# Designing a nanobody against a bacteriocin immunity protein

Target, a bacteriocin immunity protein from Lactobacillales: MMESQKAEEMMDQISQAYGDKEIQELPEVQKFLLVNAQLLEKTEACGLVATKICKEIALYAFSHQRSFPKALGELHSQLKHEAMKYDATAMAAILLPVWF

Starting nanobody: QVQLQESGGGLVQAGGSLRLSCAASGSTVSDNVHTWYRQAPGKQREWVATMISPRAKFYASSVEGRFTLSRDNAKNTVYLQMNSLKPEDTAVYYCNLLEDDGEYWGQGTQVTVSS

Modelled complex:
């Protein structure tokens, strides 16, 4: 019950970020969102997918301090709880830098 | 070699409907990501909708609830059903296919919505 509904909600969250006008101009970001959306659709592995997305967002934020899209920060906030439940030992790789 | 052929465009009154088709050859629609873009004269190309799978479809906010993606694997074709059309939907619509090895575009089909 909860896993399928979680996967649907997570897919909607990814879709919302993907449709953001700022993100639409960032091929690197578009690609990691699409790859993880495909993985979520195929597996419904919400913890794994949330972890992968949050790690990619954190890496992107670290290298793009002045140009970080707000929609990516919002997606990270939406997914971080699920990511941390899945892999608490990778917390440092999941967290956004404070300087946002 | 991958080729995409759009069809189904035309002239329609506001509130009307059209179904665009994107027929693929040289690749399989069921294995790949399909996107529709549109471009009105003098404007930047705009993302419309993306199909990752029949269950995973993303829509631009301007078309959400009015446009629907579908596909027919036997005909190797992706469709964009456009309902409740508005004059601002007037554009050339382009089909895009993204594979592991490349990105491919159709030639576009004109959609004109009169008030």
């Amino acid at each position: 019950m909860m896993e399928s509904q979680k996967a649907e909600e997570m897919m909607d969250q990814i879709s919302q970020a993907y449709g953001d006008k700022e993100i639409q101009e960032l091929p690197e970001v578009q690609k990691f969102l699409l790859v993880n959306a495909q993985l979520l659709e195929k597996t419904e592995a919400c913890g794994l997918v949330a972890t992968k997305i949050c790690k990619e967002i954190a890496l992107y934020a670290f290298s793009h301090q002045r140009s970080f899209p707000k929609a990516l920060g919002e997606l990270h906030s939406q997914l971080k709880h699920e990511a941390m439940k899945y892999d608490a030992t990778a917390m440092a790789a999941i967290l956004l830098p404070v300087w946002f | 070699q991958v080729q995409l052929q759009e069809s189904g465009g035309g002239l329609v009154q506001a509130g009307g409907s059209l179904r665009l088709s994107c027929a693929a050859s040289g690749s399989t629609v069921s294995d790949n990501v399909h996107t529709w873009y549109r471009q009105a004269p003098g404007k930047q190309r705009e993302w419309v909708a993306t199909m990752i799978s029949p269950r995973a479809k993303f829509y631009a906010s301007s078309v959400e609830g009015r446009f629907t993606l579908s596909r027919d694997n036997a005909k190797n074709t992706v469709y964009l059903q456009m309902n409740s059309l508005k004059p601002e939907d007037t554009a050339v619509y382009y089909c895009n296919l993204l594979e592991d090895d490349g990105e491919y575009w159709g030639q576009g089909t004109q959609v004109t919505v009169s008030s």

The site lies on the target's helices. In CDR1, binder V33 rests against target L34. In CDR2, binder I52 meets target L34 and Q38, binder A56 meets target M11 and E41, and binder F58 lies against target M11, S15 and Y18. Target E41 forms a hydrogen bond with binder S53 and a salt bridge with binder R55. From the framework, binder W47 covers target Y18, G19 and Q24.

All structures and binding outcomes here are predictions, with no laboratory measurements to support them. Numbering runs sequentially along each chain, without an antibody scheme. Each trial makes substitutions in the working design, the best binder so far, and is compared with it.

## Trial 1: F58Y

Problem: What does adding a hydroxyl to this CDR2 ring do?

Solution: F58Y is predicted to impair binding greatly. Phenylalanine contacts target M11, S15 and Y18, whereas the tyrosine variant cannot be placed reliably. The hydroxyl may be hard to accommodate at the ring's tip.

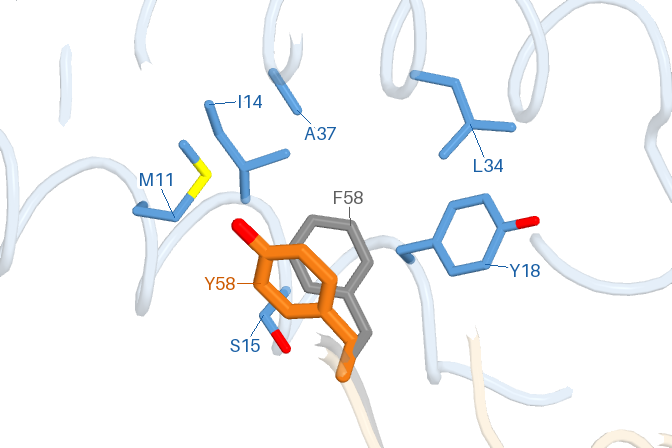
F58Y laid onto the earlier pose, with the old side chain gray, the new one orange, and target residues including M11, S15 and Y18 blue. Dashes in these pictures mark polar contacts in a single prediction; some don't hold up in repeat predictions, and the text doesn't count them.

## Trial 2: R55K

Problem: What follows from exchanging one positive side chain for another in CDR2?

Solution: R55K leaves predicted binding about the same and is not kept. Arginine's salt bridge to target E41 gives way to a glancing contact, suggesting that the bridge contributes little.

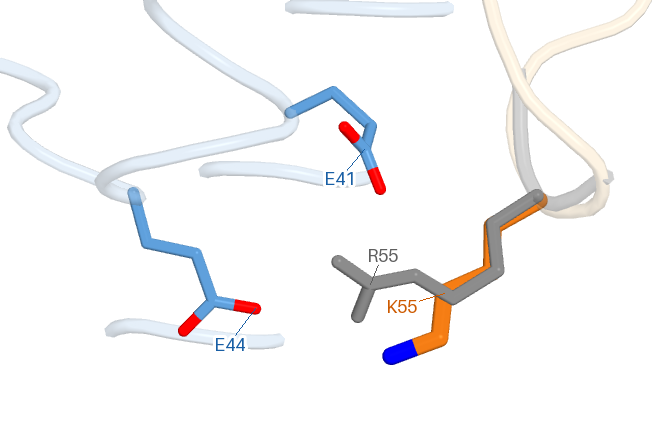
R55K beside target E41 and E44.

## Trial 3: V33I

Problem: How does one extra carbon in CDR1 affect binding?

Solution: V33I is predicted to improve binding and enters the working design. Isoleucine keeps valine's contact with target L34 and also reaches target Q38. Binder F58 gains contacts with target I14 and L34, so the benefit may come from closer seating of both loops.

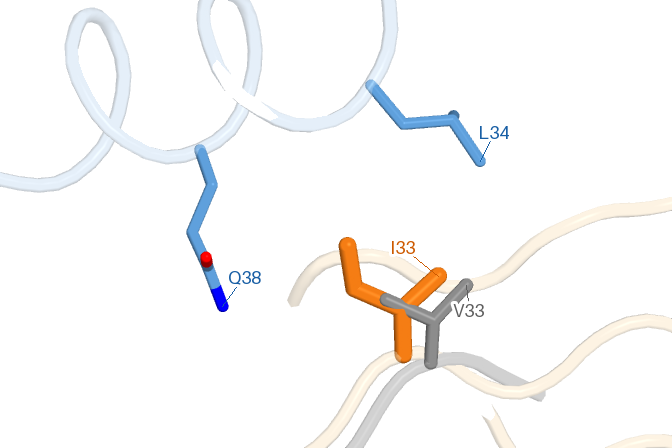
V33I with target L34 and Q38.

## Trial 4: S53H+A56G+F58M

Problem: What happens when histidine, glycine and methionine enter CDR2 together?

Solution: The combination is predicted to impair binding severely. Binder H53 loses serine's hydrogen bond to target E41, and the salt bridge from binder R55 disappears, although binder G56 bonds to that glutamate through its backbone. Methionine retains target M11, S15 and Y18 but misses target I14, L34 and A37. These losses plausibly outweigh the gains, but no single substitution can be blamed.

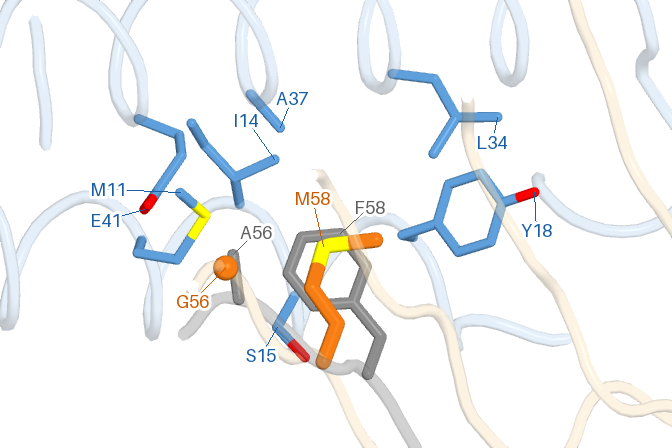
A56G+F58M with target residues including M11, Y18, L34 and E41.

## Trial 5: D31S+I52L+F58I

Problem: How does a CDR1 serine fare alongside two aliphatic replacements in CDR2?

Solution: This set is predicted to impair binding greatly. Beforehand, binder D31 grazes target Q38, binder I52 contacts target L34 and Q38, and binder F58 fills a largely hydrophobic patch. The variant has no dependable pose, so its contacts cannot identify the cause.

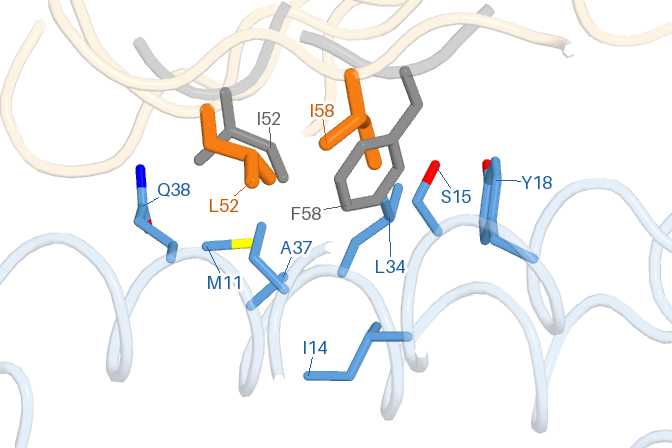
I52L+F58I near target M11, Y18, L34 and Q38.

## Trial 6: R55Y+A56G+F58M

Problem: What if the glycine and methionine come with a tyrosine at CDR2 position 55?

Solution: Predicted binding is sharply impaired. The substitutions remove two side chains that meet target E41, along with the ring at binder position 58, and no convincing complex emerges. Losing the ring is a plausible cause, though it is not tested alone here.

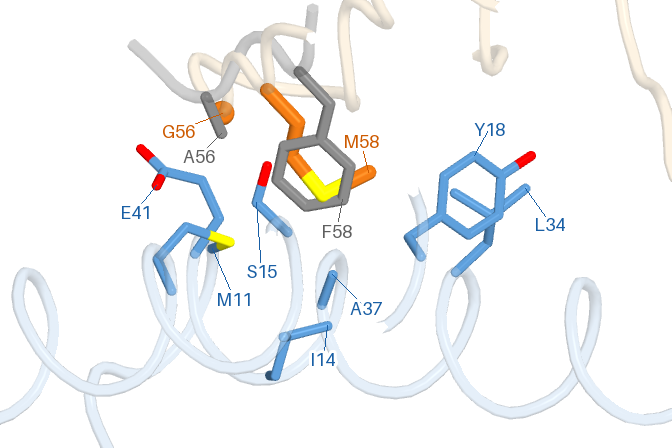
A56G+F58M among target M11, Y18, L34 and E41.

## Trial 7: F58D

Problem: What does an acidic side chain do in place of the CDR2 phenylalanine?

Solution: F58D is predicted to impair binding severely. The ring lies against target M11, I14, S15, Y18, L34 and A37; with aspartate, the binder's placement is uncertain. A short, charged group probably covers this mostly nonpolar patch poorly and is costly to bury.

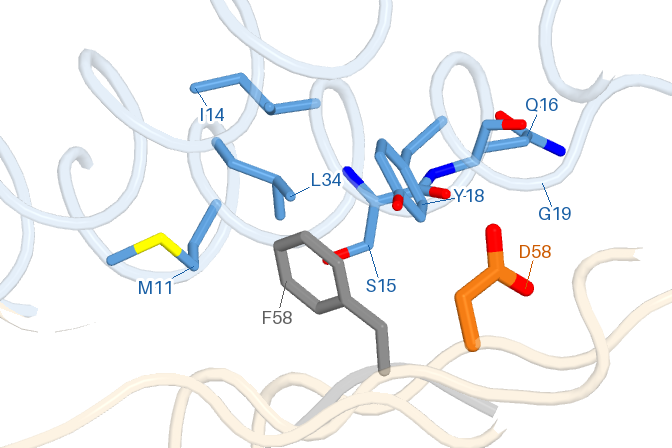
F58D with target residues including M11, S15 and Y18.

## Trial 8: T50S

Problem: What is the effect of removing a methyl group at CDR2 position 50?

Solution: T50S is predicted to impair binding greatly. Both side chains only brush target Y18 and L34. Elsewhere, binder A56 loses target E41, binder I52 gains target A37, and binder E103 forms a salt bridge with target K31. These contacts do not explain so large a loss.

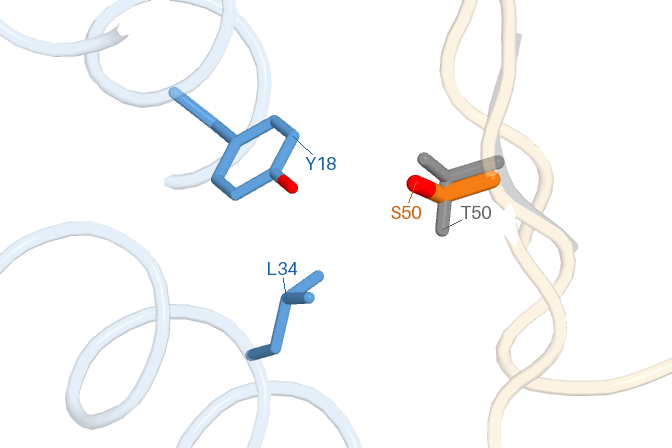
T50S beside target Y18 and L34.

## Trial 9: F58S

Problem: How does a small, neutral side chain fare at CDR2 position 58?

Solution: With F58S, predicted binding is heavily impaired. The ring's broad contact with the patch around target M11 and Y18 gives way to an unresolved pose. Since serine is uncharged, charge alone is unlikely to explain the aspartate result; lost nonpolar bulk fits both.

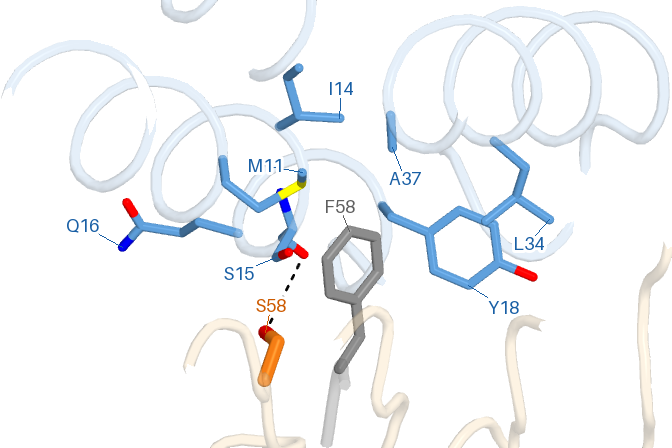
F58S near target M11, S15, Y18 and L34.

## Trial 10: F58W

Problem: How does a larger aromatic side chain fare at the same position?

Solution: F58W is predicted to improve binding and joins V33I in the working design. Like phenylalanine, tryptophan contacts target M11, I14, S15, Y18, L34 and A37. Its broader ring probably covers them more fully, without tyrosine's projecting hydroxyl. Nearby, binder L98 gains target L34, binder I52 trades target L34 for A37, and binder A56 eases away from target E41.

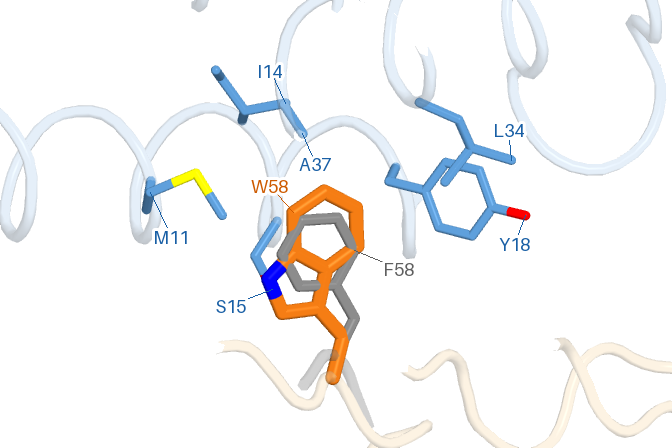
F58W with target M11, I14, S15, Y18, L34 and A37.

## Trial 11: I52Y

Problem: What does an aromatic ring do at CDR2 position 52?

Solution: I52Y is predicted to impair binding greatly. Isoleucine fits against target A37 and Q38, but the variant yields no trustworthy arrangement. Tyrosine may be too bulky this close to the helix.

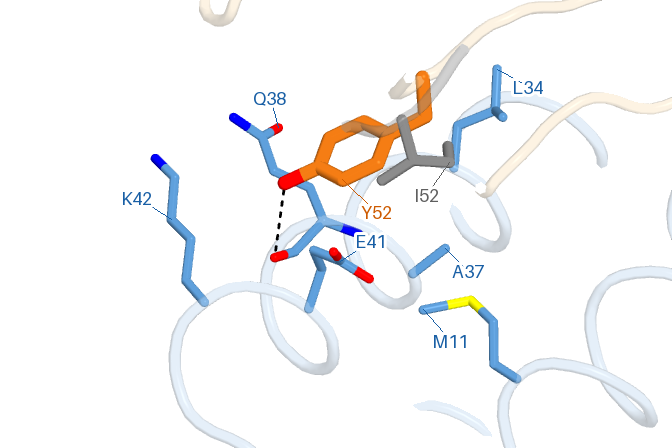
I52Y with target residues including A37, Q38 and E41.

## Trial 12: A56V

Problem: What comes of enlarging the CDR2 alanine to valine?

Solution: Predicted binding is essentially unchanged, so alanine stays. Valine turns marginal contacts with target M11 and E41 into closer packing, a reminder that added contact need not bring a benefit.

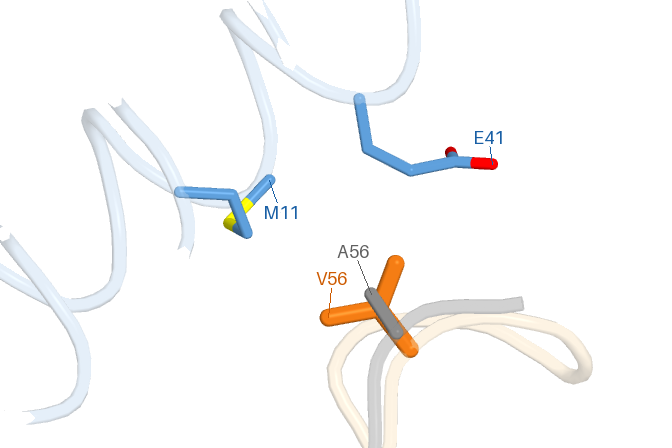
A56V beside target M11 and E41.

## Trial 13: R55N+D101Y+G102E

Problem: What happens when a CDR2 asparagine accompanies tyrosine and glutamate in CDR3?

Solution: Together they are predicted to improve binding, and all three are carried forward. Binder D101 has no stable partner, whereas Y101 lies against target K31, F32 and V35. Binder E103 also gains contact with target K31. Binder N55 gives up the salt bridge to target E41, and position 102 makes no lasting contact before or after. Tyrosine's ring suits the nonpolar side chains and lysine's carbon stem, making it a plausible contributor, but its effect is not isolated.

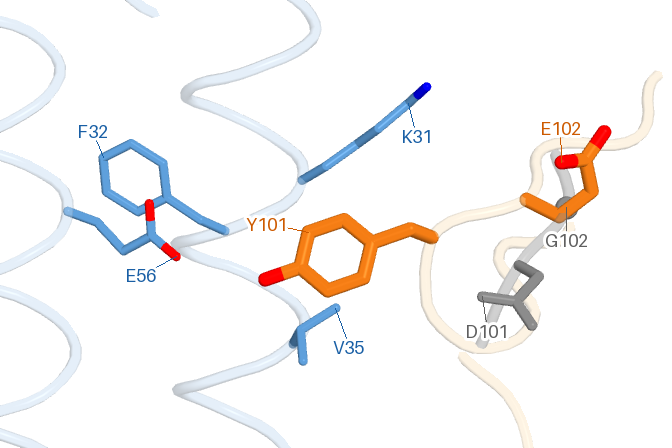
D101Y+G102E with target K31, F32, V35 and E56, the old binder laid onto the new pose.

## Trial 14: D100Q

Problem: What does replacing a CDR3 acid with a neutral amide do?

Solution: D100Q makes little difference to predicted binding and is not adopted. Either side chain merely skims target V35, which suggests that charge here matters little.

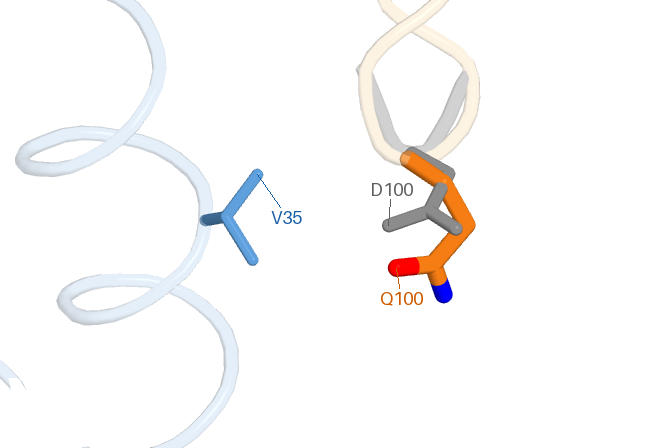
D100Q beside target V35.

## Trial 15: I33L

Problem: What follows from moving the branch in this CDR1 side chain?

Solution: I33L is predicted to impair binding. Both isomers contact target L34 and Q38, so the partners alone do not explain it. Branching next to the backbone, as in isoleucine and valine, may fit better.

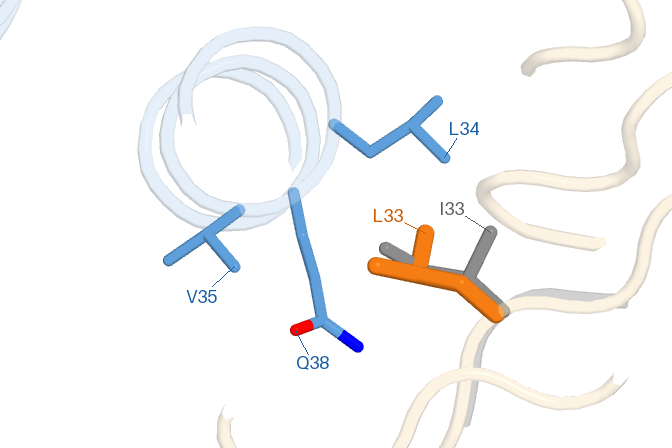
I33L with target L34, V35 and Q38.

## Trial 16: I33V

Problem: What happens when CDR1 position 33 returns to valine?

Solution: Predicted binding holds about level, and the working design retains isoleucine. Valine now reaches both target L34 and Q38, as isoleucine does, while binder I52 gains target E41. Isoleucine's earlier advantage apparently depends on the surrounding sequence.

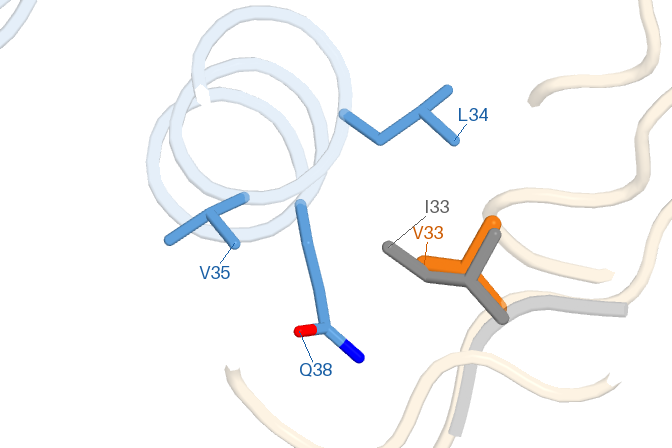
I33V with target L34, V35 and Q38.

## Trial 17: I33S+I52L+E103W

Problem: How does the binder respond to serine in CDR1, leucine in CDR2 and tryptophan in CDR3?

Solution: The combination is predicted to impair binding severely. Binder S33 keeps target L34 but loses target Q38, while binder L52 adds target M11 and binder W103 adds target L34. Hydrogen bonds from binder D31 to target Q38 and from binder S53 to target E41 vanish. New ones to target Y18, Q24 and Q38 seemingly fail to compensate, and each substitution's share is unknown.

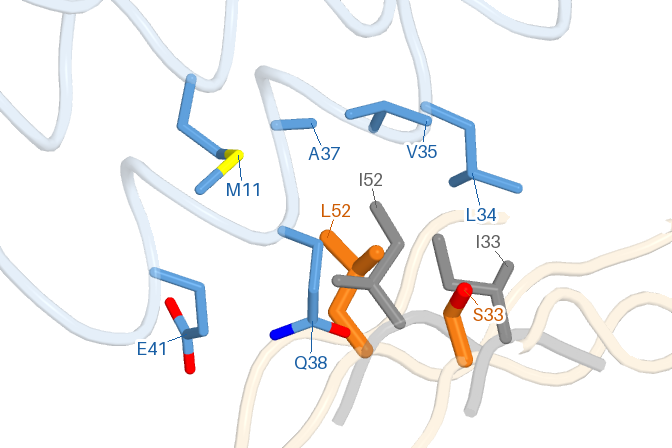
I33S+I52L with target residues including M11, L34, Q38 and E41.

## The final design

The best design comes from trial 13 and carries V33I+R55N+F58W+D101Y+G102E. Together these substitutions are predicted to improve binding greatly over the start, and the interface is modelled with confidence.

Final nanobody: QVQLQESGGGLVQAGGSLRLSCAASGSTVSDNIHTWYRQAPGKQREWVATMISPNAKWYASSVEGRFTLSRDNAKNTVYLQMNSLKPEDTAVYYCNLLEDYEEYWGQGTQVTVSS

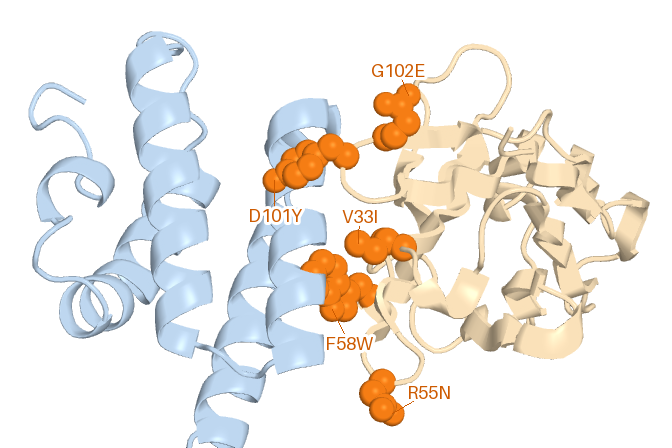
The final complex, with the target pale blue, the binder pale orange and side chains that differ from the start as orange spheres.

## What this target wants from a binder

The predictions favor a large aromatic side chain at binder position 58, preferably tryptophan, over target M11, I14, S15, Y18, L34 and A37. They favor isoleucine or valine at binder position 33 against target L34 and Q38, and keeping binder I52 and T50. The favored CDR3 includes Y101 against target K31, F32 and V35, though that tyrosine is tested only in combination.

The modelled interface also holds hydrogen bonds from binder S53 to target E41, binder Y37 to target Q30, and the backbone of binder D31 to target Q38. Binder W47, L98 and E103 add packing. None of these positions is varied alone. Binder positions 55, 56 and 100 tolerate the single substitutions tried.

The predictions argue against aspartate, serine or tyrosine at binder position 58, tyrosine at 52, leucine at 33 and serine at 50. They also disfavor every combination tried that removes the ring at binder position 58 or breaks the hydrogen bond between binder S53 and target E41.